# Shaping a nanobody against a helical DUF3227 surface

How can a binder grip a surface that is part oily and part polar? The target, a DUF3227 domain-containing protein from a Candidatus Bathyarchaeota archaeon, poses that problem with a largely helical site where hydrophobic side chains lie beside hydroxyl groups and positive charges. All structures and binding effects here come from computation, not from laboratory measurement.

Target sequence: MKNKEFDEILLQVIEQSFAQIGRSMGKVVYHYLERDFSVSRKRIPMNTRTFSACLKAIFGEGTQVLIEMLIVEKLYAEIDTRLQTREDYNFSDYVKKARKIYITKK

The binder is a 118-residue nanobody that starts as: EVQLVESGGGLVQPGGSLRLSCTASGMIFDVLLMGWYRQAPGNQRELAATIMGNGYTAYADSVKGRFTISRDKNTVYLQMNSLKPEDTAVYYCHLLQPDDDLPLFNYWGQGTQVTVSS

Predicted starting complex, target first:
Amino acid sequence: MKNKEFDEILLQVIEQSFAQIGRSMGKVVYHYLERDFSVSRKRIPMNTRTFSACLKAIFGEGTQVLIEMLIVEKLYAEIDTRLQTREDYNFSDYVKKARKIYITKK
Amino acid sequence: EVQLVESGGGLVQPGGSLRLSCTASGMIFDVLLMGWYRQAPGNQRELAATIMGNGYTAYADSVKGRFTISRDKNTVYLQMNSLKPEDTAVYYCHLLQPDDDLPLFNYWGQGTQVTVSS
Repeated sequence: MKNKEFDEILLQVIEQSFAQIGRSMGKVVYHYLERDFSVSRKRIPMNTRTFSACLKAIFGEGTQVLIEMLIVEKLYAEIDTRLQTREDYNFSDYVKKARKIYITKK
Repeated sequence: EVQLVESGGGLVQPGGSLRLSCTASGMIFDVLLMGWYRQAPGNQRELAATIMGNGYTAYADSVKGRFTISRDKNTVYLQMNSLKPEDTAVYYCHLLQPDDDLPLFNYWGQGTQVTVSS
């Protein structure tokens, strides 16, 4: 269904974003996410705040935001939607908005 | 292990320019990030600029338009233009990579002082 399709898109976008940074990036992040936060890769779409906390723990806040915005930019491009950045939005806010937009498309 | 050697710091008047460089040597695998952090007296170390392994760059809001990060293999540069007194800090080179397995390591340079004063 569209909700499950969106989850798959988000996971693909995260993988592509990590591959752009380095070929080991995904392997490293998924390892620490599961080990330290008990979230498997497939559960990221329902655990975006925890995913964000994991990135912060690994990379620090400034770099975390950079990685998250790379993901967000790719996500919005993938669902064919113009990204409008907002200072009050965190990663989970962008994902939630993108999901709503995707699900309500024809 | 990885060693980071910085250079290019110094004393400059407001409005001036400096170019920092940092060369990484040792066991270089799959560099995820290189970058520059800075720490002014009494403050926490903060990100100034970073460049990812694929060449994407990001900047702190306080330096956007004035600082430019670039990378050539294992050397990272920070061009700092239109310097202000509030840019005064110790600047640290940073490199993030996994070891040859999974452990992720942050490497830091010794720091180079940048002082912007009339």

Residues are numbered sequentially along each chain, not by an antibody scheme. Each round tests binder replacements against the working design, the best so far.

## Round 1: L32V

The binder's L32, in CDR1, rests against target M25 and F59. How does L32V affect binding?

Prediction: Very negatively, most likely.

The variant has no reliable binding pose. Valine is also hydrophobic, but it is shorter and branches nearer the backbone, so it may fail to reach this patch.

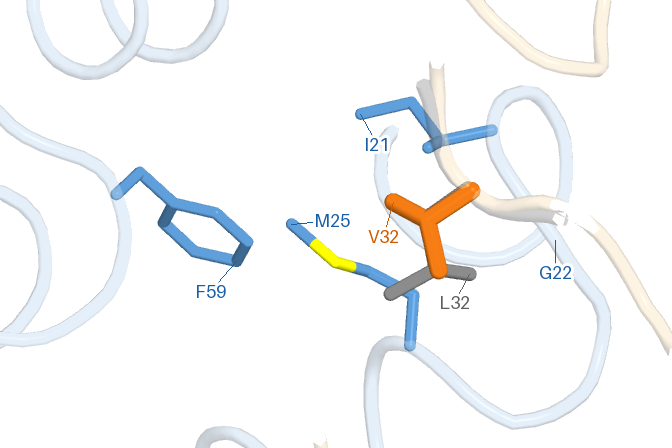
L32V overlaid on the earlier design's pose near target M25 and F59, with the old side chain gray, the new one orange and target residues blue. Dashes in these pictures mark polar contacts in a single prediction; the discussion ignores those that don't recur across predictions.

## Round 2: M52L

In CDR2, M52 lies against target I21. How does M52L change the binder's engagement with the target?

Prediction: It strengthens engagement.

L52 keeps I21 and adds target L66. A branched, less flexible hydrocarbon probably fits better between these aliphatic side chains. M52L enters the working design.

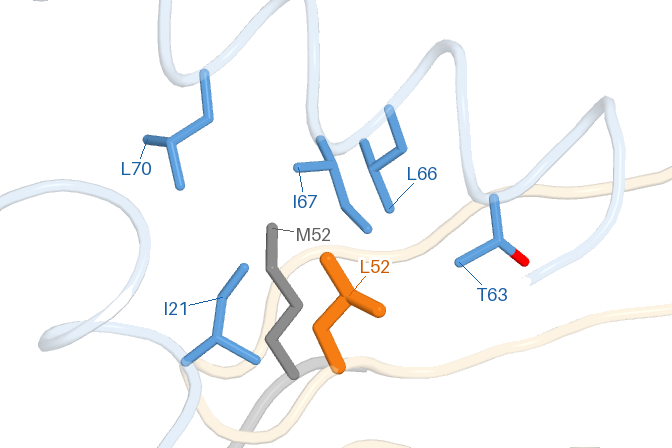
M52L among target I21, T63, L66, I67 and L70.

## Round 3: G53D/L104Y

G53 in CDR2 grazes target Q20 and I21. L104 in CDR3 contacts target V28, Y32 and I58, and its backbone hydrogen-bonds to Y32. What does G53D/L104Y do to affinity?

Prediction: It lowers it sharply.

No dependable pose emerges. A charge beside I21 could be costly, as could a large ring in leucine's place, but the effects cannot be separated.

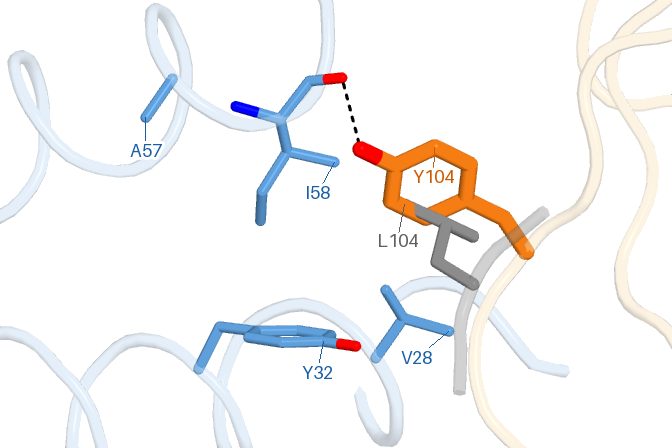
L104Y beside target V28, Y32, A57 and I58.

## Round 4: L32V

With M52L present, the binder's L32 still meets target M25 and F59. Is L32V harmful or helpful here?

Prediction: Very harmful, apparently.

Again the complex cannot be modelled with confidence. The same result in both backgrounds suggests that leucine's reach matters.

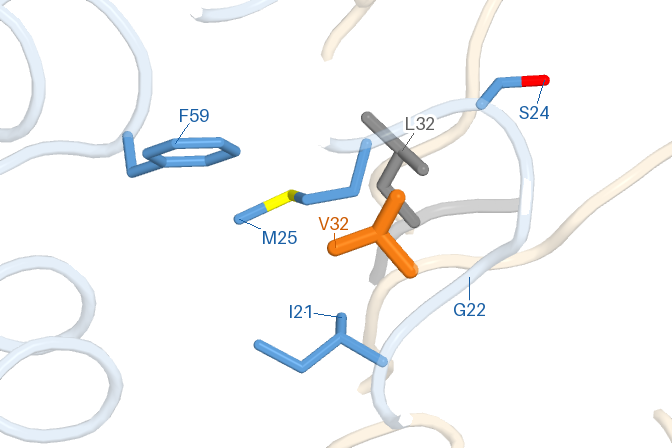
L32V near target I21, S24, M25 and F59.

## Round 5: L52N

The binder's L52 sits between target I21 and L66. Is L52N good or bad news for binding?

Prediction: Bad news, as expected binding suffers badly.

The binder finds no convincing placement. Asparagine is close to leucine in size, but its amide would probably give up water without gaining hydrogen-bond partners among these hydrocarbons.

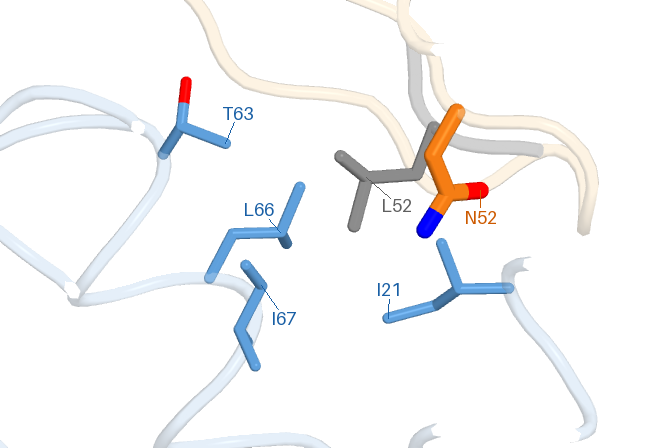
L52N superimposed on the earlier design's pose, with target I21, T63, L66 and I67.

## Round 6: D30Y

D30 in CDR1 nestles against target G22, R23 and S24, hydrogen-bonding to the backbone of R23 and S24 and to the S24 side chain. Does D30Y give a stronger binder, a weaker binder or no change?

Prediction: A much weaker binder.

Its pose is uncertain. Here a target loop runs into a helix, and a small carboxylate suits the backbone NH groups typically exposed at such places. Tyrosine probably cannot reproduce that arrangement.

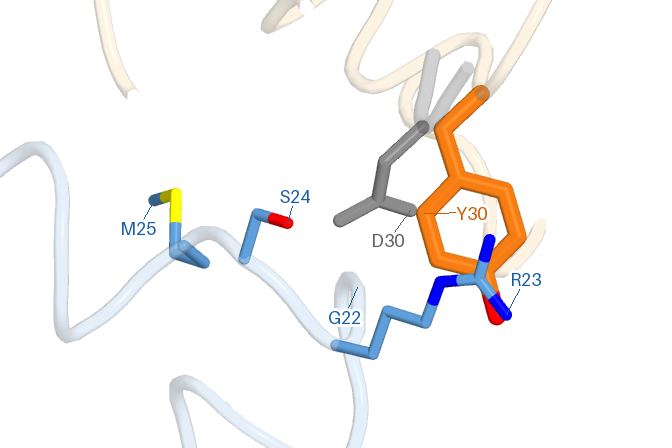
D30Y at target G22, R23, S24 and M25.

## Round 7: D30Y/T57R

The binder's D30 hydrogen-bonds with target R23 and S24, while T57 in CDR2 only brushes target L66. What is the impact of D30Y/T57R on binding?

Prediction: Strongly negative, most likely.

No trustworthy pose results. D30Y alone does comparable damage, so all we learn about T57R is that it does not compensate.

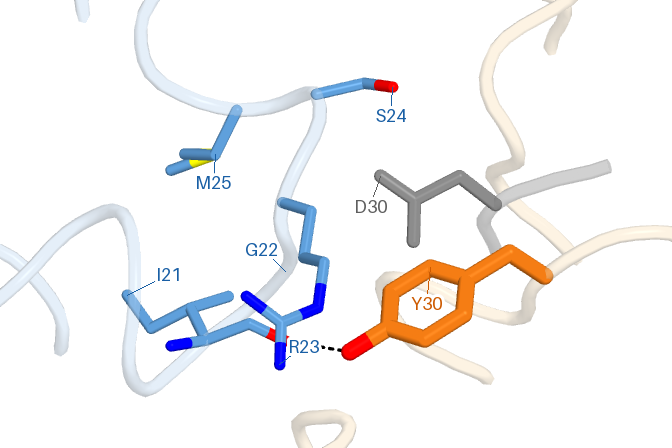
D30Y beside target I21, G22, R23, S24 and M25.

## Round 8: V31D/T50S

V31 in CDR1 lightly touches target I21, and T50 in CDR2 makes similarly faint contact with target T63. How does V31D/T50S alter engagement?

Prediction: It weakens engagement greatly.

The variant lacks a credible pose, and such marginal contacts do not explain why. A new charge near I21 or a disturbed loop shape could contribute, but neither replacement is tested alone.

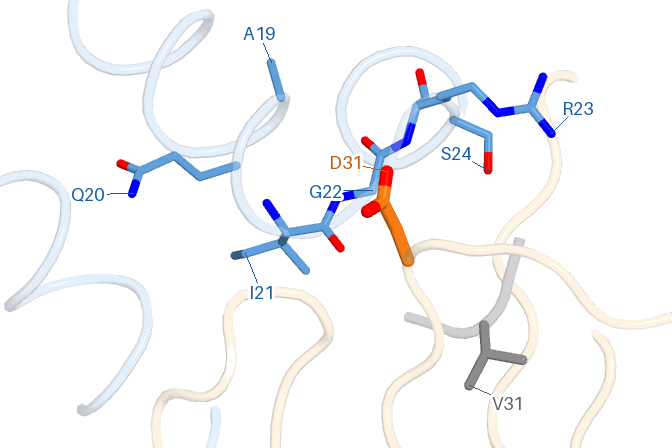
V31D laid over the earlier design's pose, beside the target stretch from A19 to S24.

## Round 9: L52Y

The binder's L52 bridges target I21 and L66. What happens to affinity with L52Y?

Prediction: It falls steeply.

The model settles on no reliable complex. Tyrosine offers ample nonpolar surface, but its rigid, hydroxyl-tipped ring may be too bulky for a space that accepts methionine and leucine.

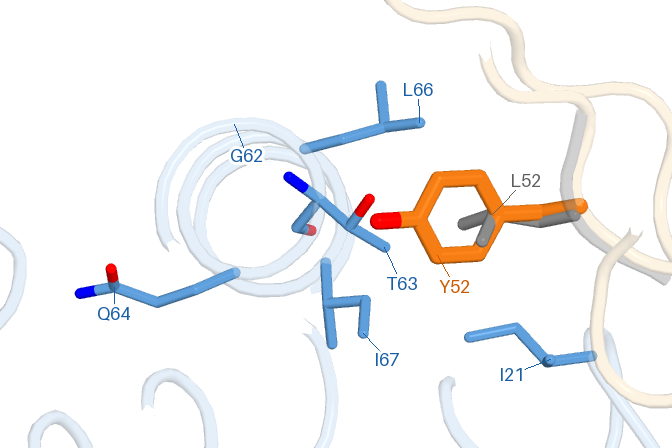
L52Y placed on the earlier design's pose, near target I21, T63, L66 and I67.

## Round 10: N54G

N54 in CDR2 leans on target Q20 and I21. Does N54G help or harm?

Prediction: It helps, apparently.

G54 only skims those residues, but binder Y56 gains a hydrogen bond to Q20. Meanwhile, binder L33 loses target T63 and binder L104 loses target I58. Glycine may free the loop to settle in a way that outweighs these losses. N54G is carried forward.

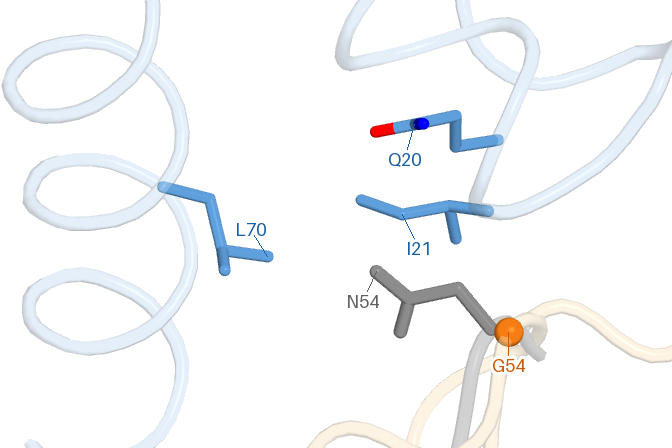
N54G near target Q20, I21 and L70.

## Round 11: P98D

P98 in CDR3 rests on target V28. What kind of news is P98D for binding?

Prediction: Bad news, with a large expected loss.

The local contacts look attractive: D98 keeps V28, hydrogen-bonds to target S24 and forms a salt bridge with target K27. However, binder D30 loses its close fit against G22 and S24 and its bond to the R23 backbone. Removing proline may loosen CDR3, and the new carboxylate may compete with D30 around S24.

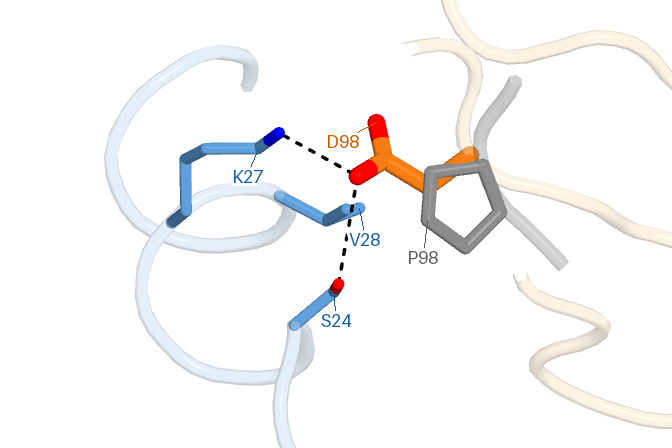
P98D with target S24, K27 and V28.

## Round 12: D30Y

In the current working design, D30 adds a salt bridge with target R23 to its hydrogen bonds with R23 and S24. Where does D30Y belong: stronger, weaker or unchanged?

Prediction: Far weaker.

This time there is a pose to inspect. Y30 touches target G22 and S24 and bonds to the R23 backbone, but the salt bridge and the hydrogen bonds to S24 disappear. Binder L104 regains target I58, while binder Y56 leaves target L66. The ring seems a poor substitute for the polar network.

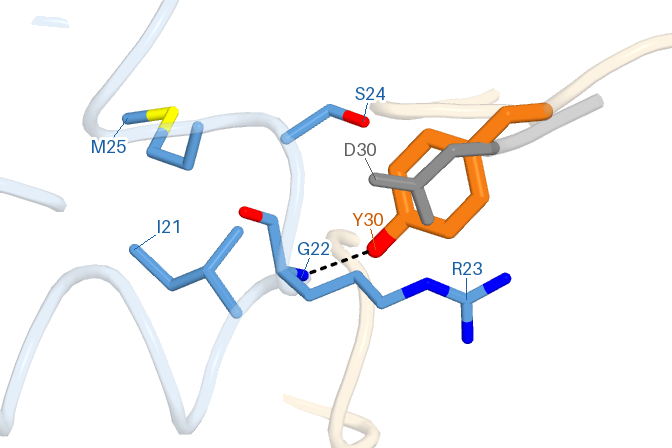
D30Y alongside target I21, G22, R23, S24 and M25.

## Round 13: L52F

The binder's L52 contacts target I21 and L66. How would you describe the effect of L52F?

Prediction: Heavily negative, most likely.

F52 keeps I21 but trades L66 for target T63 and I67. Binder G53 and G54 gain backbone hydrogen bonds to I21, yet D30 loses contacts along target G22 to S24. The ring probably shifts the binder at CDR1's expense. Since both aromatics fare badly, tyrosine's hydroxyl is unlikely to be the whole problem in round 9.

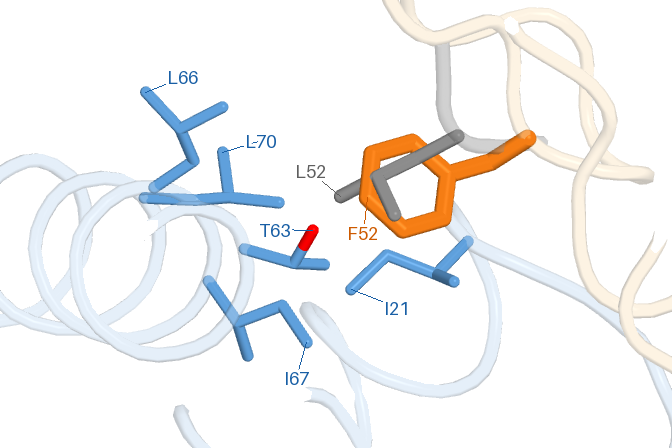
L52F among target I21, T63, L66, I67 and L70.

## Round 14: P98G

The binder's P98 presses its ring against target V28. How does P98G change engagement?

Prediction: It weakens engagement considerably.

G98 makes only glancing contact with target S24 and V28. Binder L33 moves from target F59 to T63, and binder L104 from target Y32 to I58. Together with P98D, this suggests that proline supplies both nonpolar contact and useful loop stiffness.

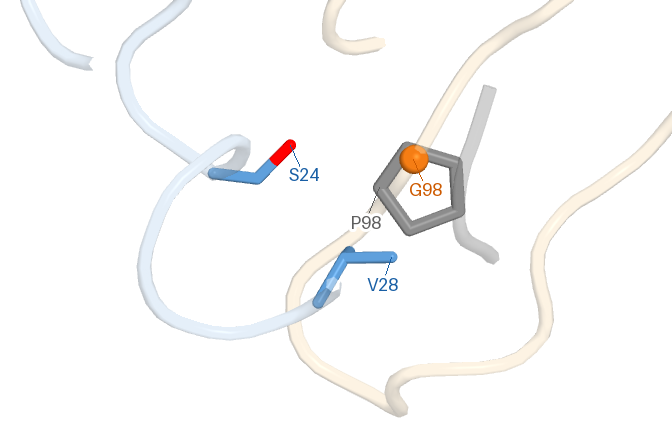
P98G next to target S24 and V28.

## Round 15: G53V

The binder's G53 lies just within reach of target Q20 and I21. What does G53V do to affinity?

Prediction: It reduces it greatly.

V53 makes fuller contact with I21, and contacts around target F59 reshuffle, but binder D30 loses G22 and its bond to the R23 backbone. A side chain here may wedge the binder out of position, which could also apply to G53D in round 3.

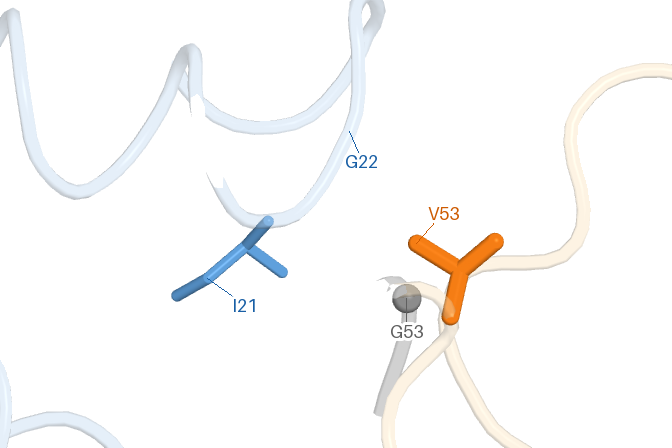
G53V beside target I21 and G22.

## Round 16: L33N

L33 in CDR1 sits against target F59. Is L33N helpful or harmful?

Prediction: Helpful, apparently.

N33 still contacts F59, and the gains appear elsewhere in the binder: L32 recovers F59, framework L47 meets target G62, and T50 hydrogen-bonds to target T63. The slightly smaller, polar side chain may let its neighbours seat more closely. L33N joins the working design.

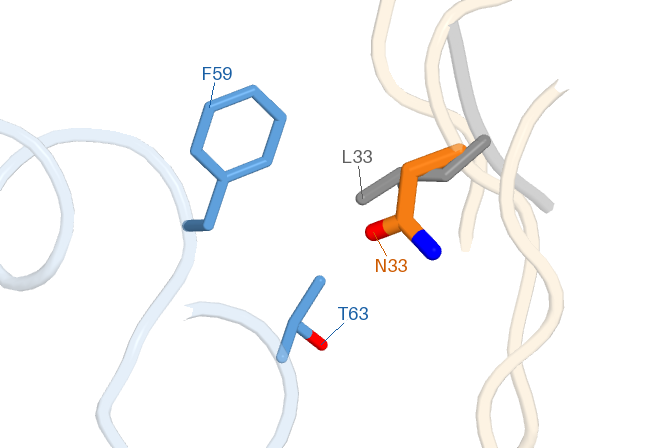
L33N near target F59 and T63.

## Round 17: D30T

The binder's D30 holds target G22 to S24 through close contact, hydrogen bonds and the R23 salt bridge. Is D30T welcome or unwelcome news?

Prediction: Unwelcome, as modelled binding drops sharply.

T30 merely rests against S24. Binder Y56 gains target I21, but the bond from binder T50 to target T63 goes, as does a salt bridge from binder D101 to target K27. Small, polar threonine fares badly just as tyrosine does, pointing to the carboxylate as the feature that matters.

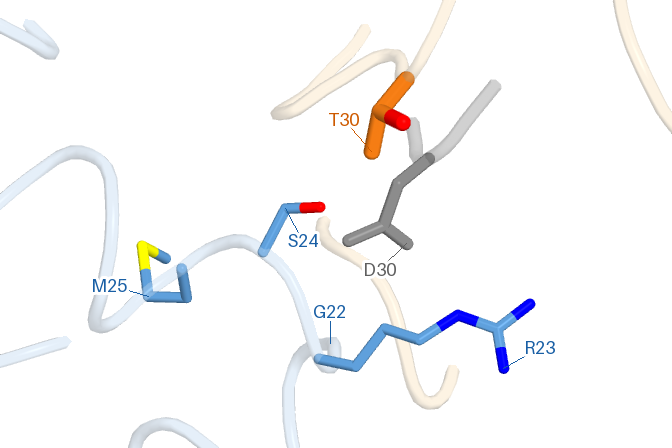
D30T at target G22, R23, S24 and M25.

## Round 18: L102V/P103I

In CDR3, L102 contacts target V28 and H31, while P103 grazes target Y32. Is the L102V/P103I binder stronger, weaker or the same?

Prediction: Stronger.

V102 keeps both partners and adds target K27, while I103 lightly brushes target H31, Y32 and R35. The pair may let the loop follow this helix more closely, though neither replacement can be credited alone. Both are kept.

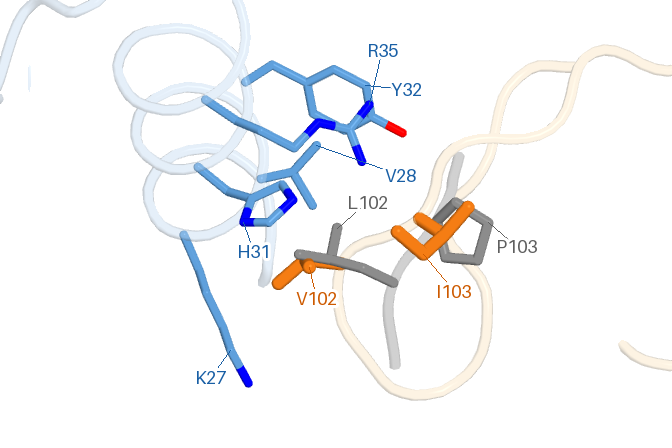
L102V/P103I along target K27, V28, H31, Y32 and R35.

## What does this target want from a binder?

The best design carries L33N/M52L/N54G/L102V/P103I. It has a confidently modelled interface and is predicted to bind far better than the starting nanobody.

Final sequence: EVQLVESGGGLVQPGGSLRLSCTASGMIFDVLNMGWYRQAPGNQRELAATILGGGYTAYADSVKGRFTISRDKNTVYLQMNSLKPEDTAVYYCHLLQPDDDVILFNYWGQGTQVTVSS

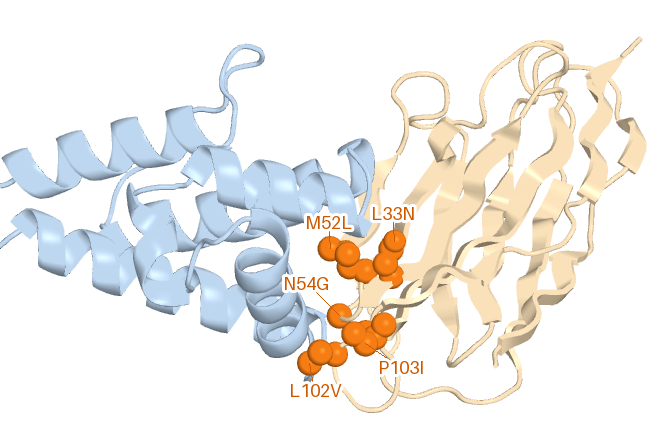
The whole final complex, with the target pale blue, the binder pale orange and side chains that differ from the start as orange spheres.

The predictions favor an aspartate at binder position 30, where it hydrogen-bonds to the target's R23 and S24 and pairs with the charge of R23. Beside this anchor, they favor well-fitted aliphatic side chains: leucine at 32 for target M25 and F59, and leucine at 52 for target I21, T63, L66 and I67. Glycines at 53 and 54 appear to give CDR2 room, with Y56 bonding to target Q20. Asparagine is preferred to leucine at 33, and T50 bonds to target T63.

In CDR3, they favor proline at 98 against target V28, and the V102/I103 pair along the same helix. The final model also places binder L96 on target F59, L104 on target V28, Y32 and I58, and D101 in a salt bridge with target K27, although these three positions are never varied alone.

The changes to avoid are shortening L32, putting a ring or a polar amide at 52, adding bulk at 53, and giving up D30 or P98. Above all, the predictions warn against gaining a local contact at the cost of D30's hold on the target.